The target is a sugar (pentulose or hexulose) kinase from Saccharopolyspora, possibly a single domain of it.

Target sequence: MPRTFAETLSFVLRYQAESAEDVAARLRQLGLLGATAEWLEGVAAGAVFASDLEQRALAQVLRVPLEYFADPRTTALVDAVLVLTAALQQRNMQLVGPCRCGSVSAQDYLALYAALLLGSSVNS

Starting minibinder: NEFEQYGLEPPSGPLNELLENIVAAAAKQSRKAFDEFRRIVKSAKEKILEEAENGSPYSLEALARMYRIVSRLDELLDEKDAAMQ

All structures and binding outcomes described here are computed predictions, not measurements.

## Step 1: positions 17 and 22

The changes E17→H and I22→A, both in the binder's first helix, are together predicted to be neutral. Neither glutamate nor histidine at 17 holds a steady contact, and alanine at 22 gives up only a glancing touch on target L112. The binder shifts on the target, but apparently loses little. The starting sequence remains the working design.

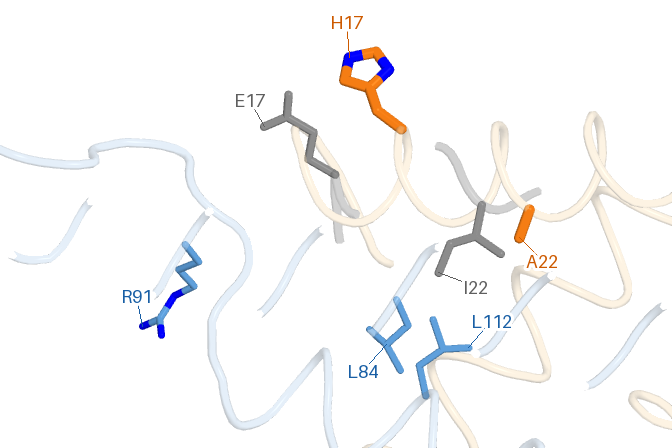
I22→A and E17→H near target L84, R91 and L112, with old side chains gray, new ones orange and target residues blue. Dashes in these pictures mark polar contacts in a single prediction; only those that persist from model to model count as bonds in the text.

## Step 2: position 37

With F37→L in the second helix, the design comes out level in the prediction and is set aside. Phenylalanine rests against target L116, which the smaller leucine only grazes. Binder I40 picks up contact with L116, perhaps making up the difference.

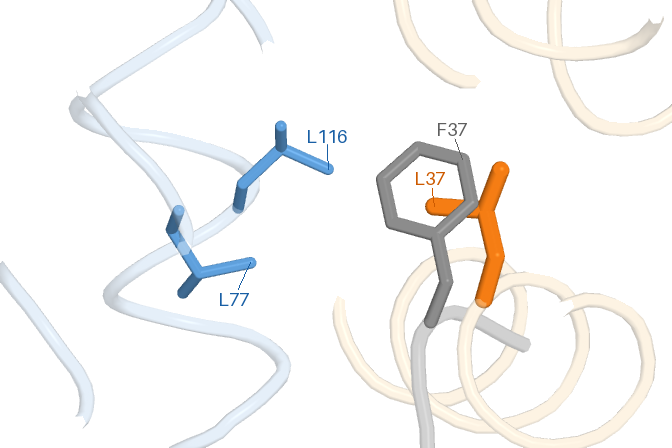
F37→L beside target L77 and L116.

## Step 3: positions 18 and 22

A variant carrying L18→S and I22→V is predicted to bind worse and is dropped. It has no reliable modelled placement. In the working design, L18 lies against target L88 and V104, while I22 hardly reaches L112. A small polar serine would cover those hydrophobic side chains poorly, making it the likelier cause, though the changes are not separated.

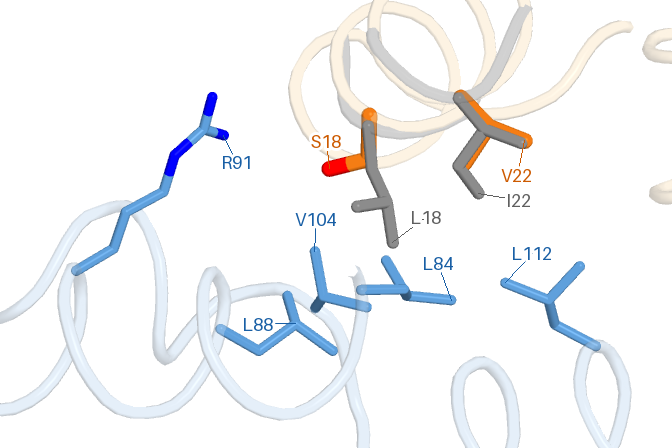
L18→S and I22→V, laid onto the earlier pose, with target L84, L88, R91, V104 and L112.

## Step 4: positions 37 and 62

Pairing F37→W with A62→E in the third helix gives a variant that outperforms the working design in silico. Tryptophan keeps the contact with target L116 and offers a broader ring, while position 62 has no steady contact before or after. The contacts do not show which change helps. Both enter the working design.

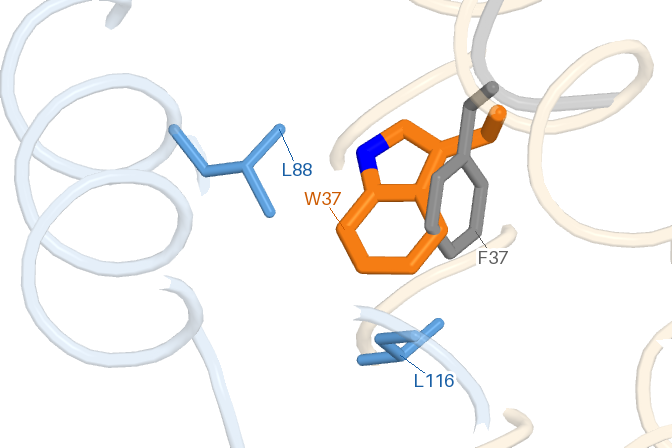
F37→W with target L88 and L116, the old binder laid onto the new pose.

## Step 5: position 68

R68→L, in the third helix, is predicted to be neutral and is not kept. The arginine forms a salt bridge with target D108 in the starting design, but by now only brushes it, so there is probably little to lose. Leucine finds no steady partner, and binder W37 gains contact with target M93.

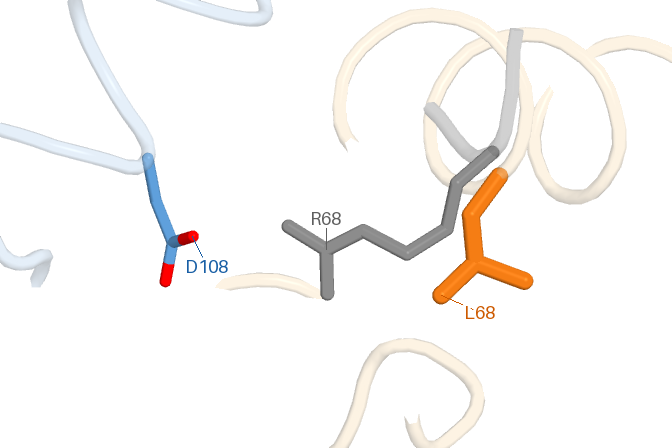
R68→L near target D108.

## Step 6: positions 18 and 33

With L18→V and A33→E, the design comes out behind in the prediction, and neither change is retained. Leucine 18 sits against target L95 and V104, whereas valine merely skims target R63, V104 and L112. Position 33, in the second helix, has no steady contact either way. Taken with step 3, this suggests that position 18 needs leucine's reach as well as its hydrophobicity.

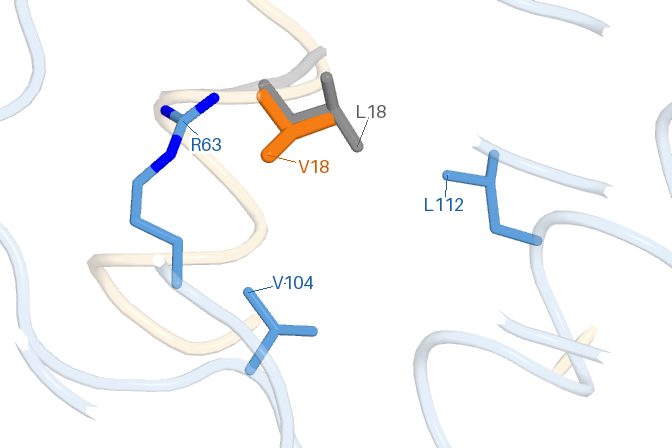
L18→V with target R63, V104 and L112, the old binder laid onto the new pose.

## Step 7: positions 33 and 70

A33→G together with V70→I leaves predicted binding about the same. The extra carbon at 70, in the third helix, turns a light touch on target A115 into proper packing, while position 33 still has no steady partner. Glycine tends to loosen a helix and might cancel a small gain, or both effects may be negligible. The working design stands.

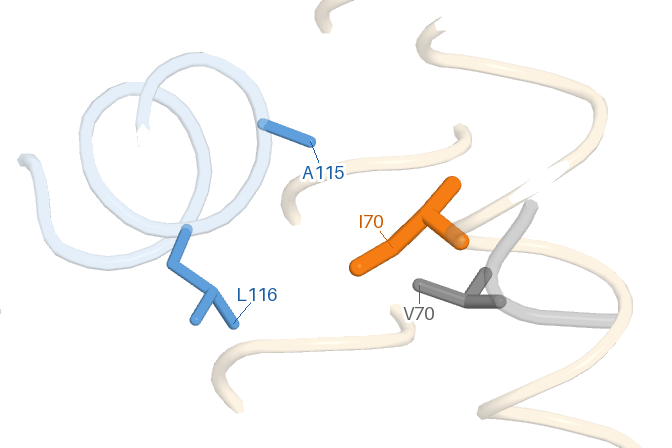
V70→I beside target A115 and L116.

## Step 8: positions 21 and 25

The first-helix changes N21→F and A25→G come out even in the prediction and are left behind. Asparagine only grazes target L95, whereas phenylalanine lies against target L84, L88 and R91. Position 25 has no steady contact in either form. The added packing brings no net benefit, possibly because glycine weakens the helix that carries the ring.

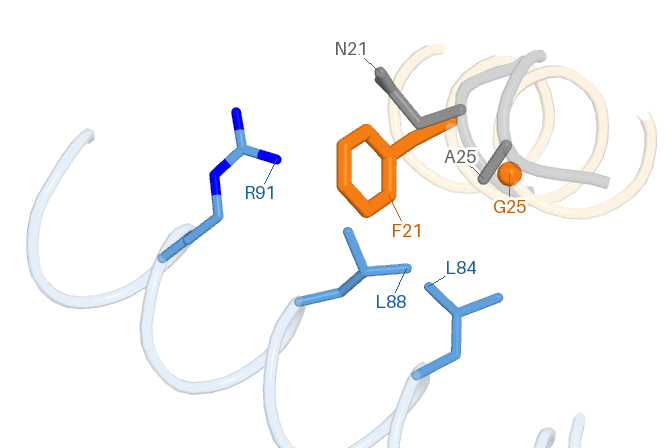
N21→F and A25→G with target L84, L88 and R91, the old binder laid onto the new pose.

## Step 9: position 22

I22→L performs on a par with the working design in silico and is not adopted. Leucine reaches target L84 and L88 where isoleucine has no steady contact, and binder E17 gains a salt bridge with target R100. The contacts do not explain why these additions count for so little.

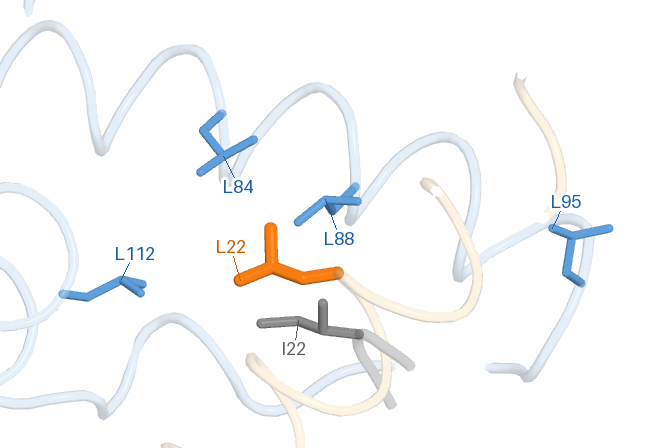
I22→L with target L84, L88, L95 and L112.

## Step 10: positions 37 and 57

The variant with W37→R and P57→L is expected to be a weaker binder and is discarded. Tryptophan packs against target L116, but arginine makes only marginal contact with L116 and M93, a nonpolar surface that plausibly suits a charge poorly. In the loop between the binder's second and third helices, replacing P57 also removes a contact with target R73. Either loss could matter.

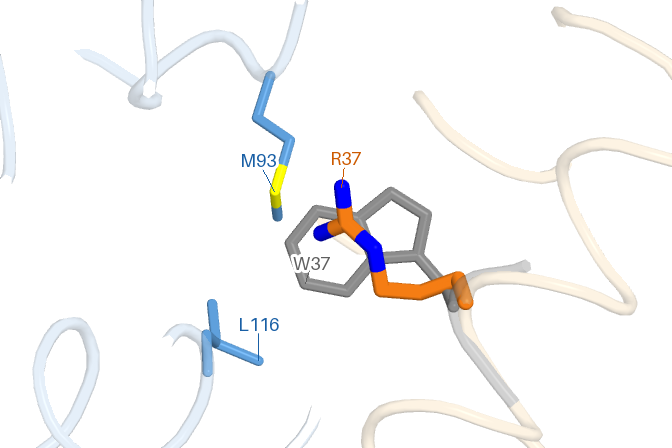
W37→R with target M93 and L116, the old binder laid onto the new pose.

## Step 11: positions 47 and 66

Combining K47→Y and M66→L is predicted to be strongly deleterious, so the working design is unchanged. The variant cannot be placed with confidence. K47, in the second helix, normally lies along target L118 and hydrogen-bonds to the backbone of L118 and S121, and to S124. M66, in the third helix, covers target A111, A114 and A115. A stiff tyrosine may miss those hydrogen bonds, and a branched leucine may fit the flat alanine patch less well than flexible methionine.

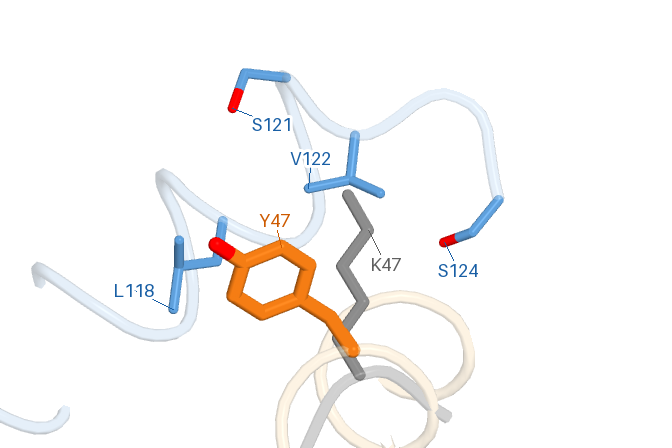
K47→Y with target L118, S121, V122 and S124.

## Step 12: positions 48 and 68

A design with I48→P and R68→A underperforms in silico and goes no further. No dependable pose emerges. Both original residues are peripheral, with I48 grazing target A115 and L118, and R68 grazing target D108. Since step 5 tolerates losing the arginine, suspicion falls on proline, which lacks a backbone NH and could distort the second helix.

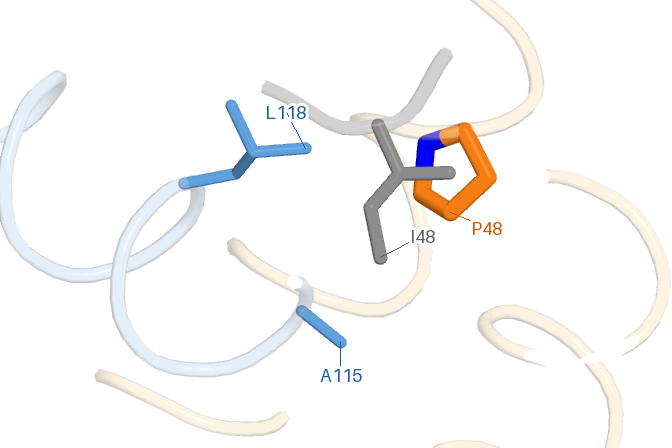
I48→P near target A115 and L118.

## Step 13: position 25

A25→D is predicted to bind about as well as the working design and is passed over. Aspartate meets target V96, where alanine has no steady contact. Binder E36 and W37 also reach target M93, and W37 reaches L95. A carboxylate is a poor partner for valine, which may limit the value of this wider contact with the target's loop.

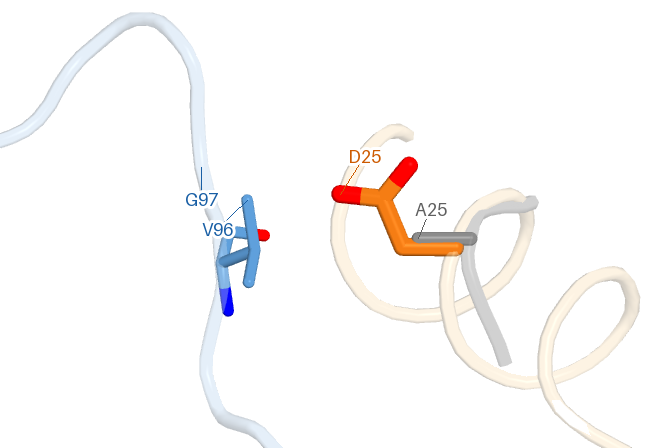
A25→D with target V96 and G97, the old binder laid onto the new pose.

## Step 14: position 40

I40→E, in the second helix, is predicted to be beneficial. Isoleucine packs against target L116, G119 and S120. Glutamate gives up L116, keeps G119 and S120, and forms a salt bridge with target R91. Binder W37 gains contact with R91 and M93, while binder S43 loses its packing and backbone hydrogen bond to G119. The new charge pair probably outweighs those losses, perhaps helped by the ring packing against the same arginine. E40 joins the working design.

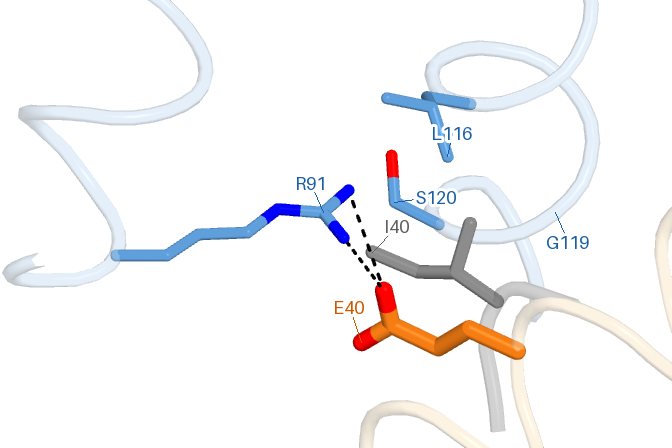
I40→E with target R91, L116, G119 and S120.

## Step 15: positions 17 and 47

With E17→P and K47→A, the design is predicted to bind far worse, and both changes are rejected. Proline loses the contact of E17 with target R100 and may disturb the first helix. Alanine loses the hydrogen bond of K47 to the backbone of target L118 and scarcely reaches that residue. A new contact between binder K28 and target V96 does not compensate. As in step 11, losing K47 accompanies a large predicted drop, though again alongside a second change.

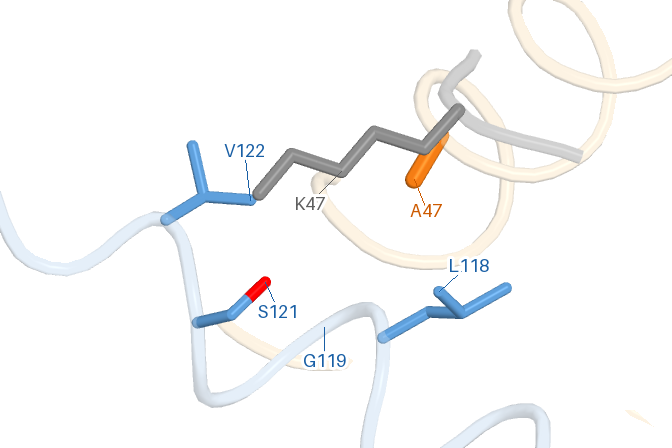
K47→A with target L118, G119, S121 and V122.

## Step 16: positions 15 and 37

L15→N with W37→Q comes out far behind in the prediction and is abandoned. No trustworthy pose is found. In the working design, L15 of the first helix rests against target D108, and W37 spans target L88, R91, M93 and L116. Replacing both with smaller polar amides probably strips nonpolar packing from two helices at once.

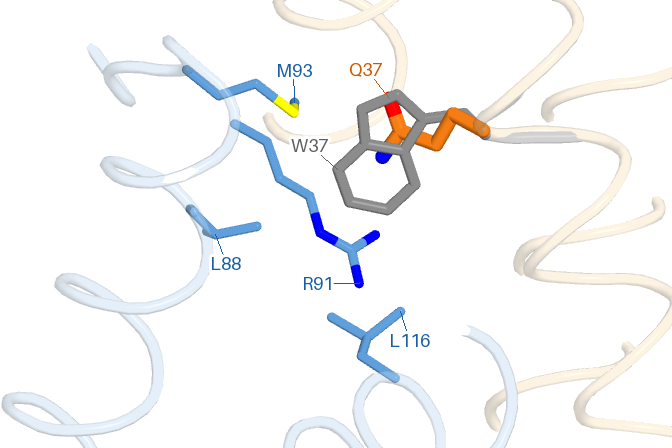
W37→Q, laid onto the earlier pose, with target L88, R91, M93 and L116.

## Step 17: position 51

E51→I, in the second helix, makes no clear difference in silico, so glutamate stays. Its side chain lies against target L118, which isoleucine only brushes, and binder K47 also loses its packing on L118. Added hydrophobicity seems of little use when the side chain hardly reaches its partner.

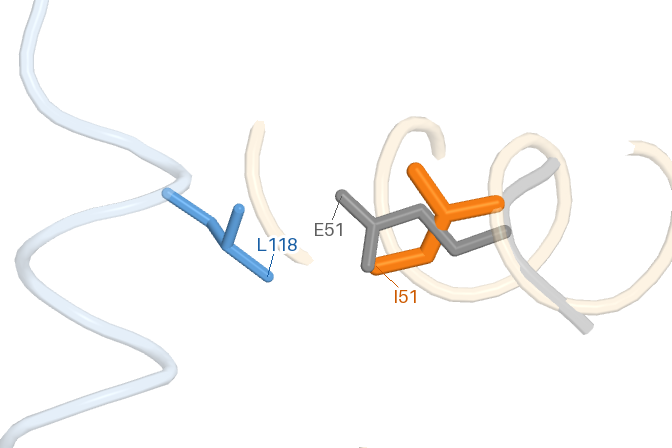
E51→I beside target L118.

## Step 18: positions 37 and 48

The variant with W37→F and I48→T is expected to be a stronger binder and becomes the working design. Phenylalanine keeps target R91, M93 and L116 but lets go of L88. Threonine retains a light touch on target L118 and loses the one on A115, and binder Q29 loses a hydrogen bond to the backbone of R91. These losses do not explain the gain, and neither change can be credited alone.

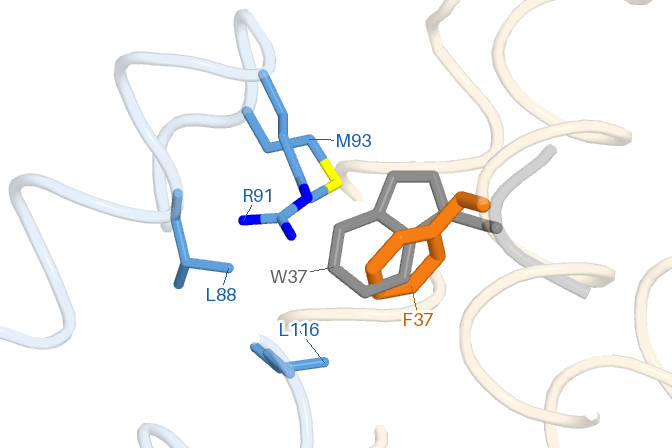
W37→F with target L88, R91, M93 and L116.

## Step 19: positions 69 and 70

In the third helix, I69→E with V70→I comes out ahead in the prediction, and both are carried forward. I69 packs against target D108 and L112. Glutamate stays against D108, despite the like charge, and hydrogen-bonds to the backbone of L112. I70 packs on target A115, which valine only grazes. Binder R65 and R68 both form salt bridges with D108 here and may soften the repulsion. V70→I brings no net gain in step 7, but its partner there is different, so the credit remains uncertain.

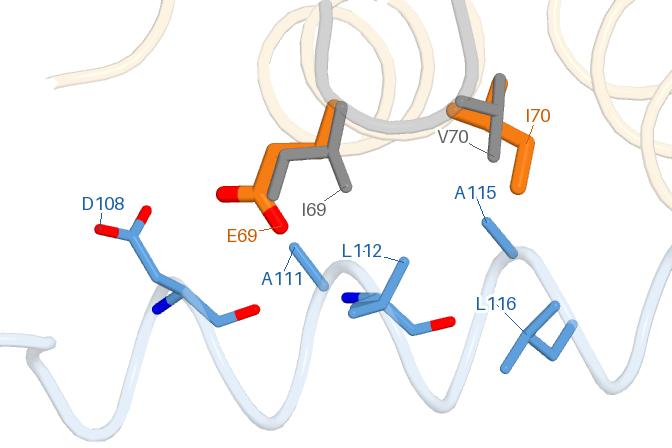
I69→E and V70→I with target D108, A111, L112, A115 and L116.

## The resulting design

The design from step 19 is the best overall. It is predicted to bind far better than the start, with a confidently modelled interface. It carries I40→E, I48→T, A62→E, I69→E and V70→I, with position 37 back at phenylalanine.

Final sequence: NEFEQYGLEPPSGPLNELLENIVAAAAKQSRKAFDEFRREVKSAKEKTLEEAENGSPYSLEELARMYREISRLDELLDEKDAAMQ

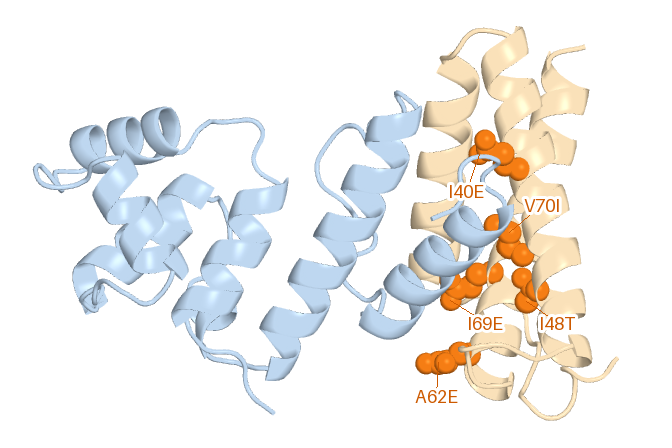
The final complex, with the target pale blue, the binder pale orange and side chains that differ from the start as orange spheres.

## What this target wants from a binder

The predictions favor nonpolar cover for the target helix running from Q107 to G119. Binder L15 rests on D108, L19 on L112, M66 on A111, A114, A115 and L118, and I70 on A115. Position 18 appears to need a full-length leucine. Position 37 suits an aromatic ring against target R91, M93 and L116, although leucine is tolerated in the starting design.

Around this packing, the predictions favor well-placed polar groups. Glutamate at 40, paired with target R91, is the only change predicted to help on its own. Lysine at 47 appears worth keeping for its hydrogen bond to the backbone of target L118. Target D108 pairs with binder R65 and R68, though R68 is replaceable when tested alone, and E69 is accommodated beside it in combination with I70.

The predictions disfavor variants with smaller residues at 18, arginine or glutamine at 37, a replacement for K47, or proline within a helix, although all of that evidence comes from paired changes. Extra contacts from positions 21, 22 and 25 bring no predicted gain, so a larger contact area alone is a poor guide on this target.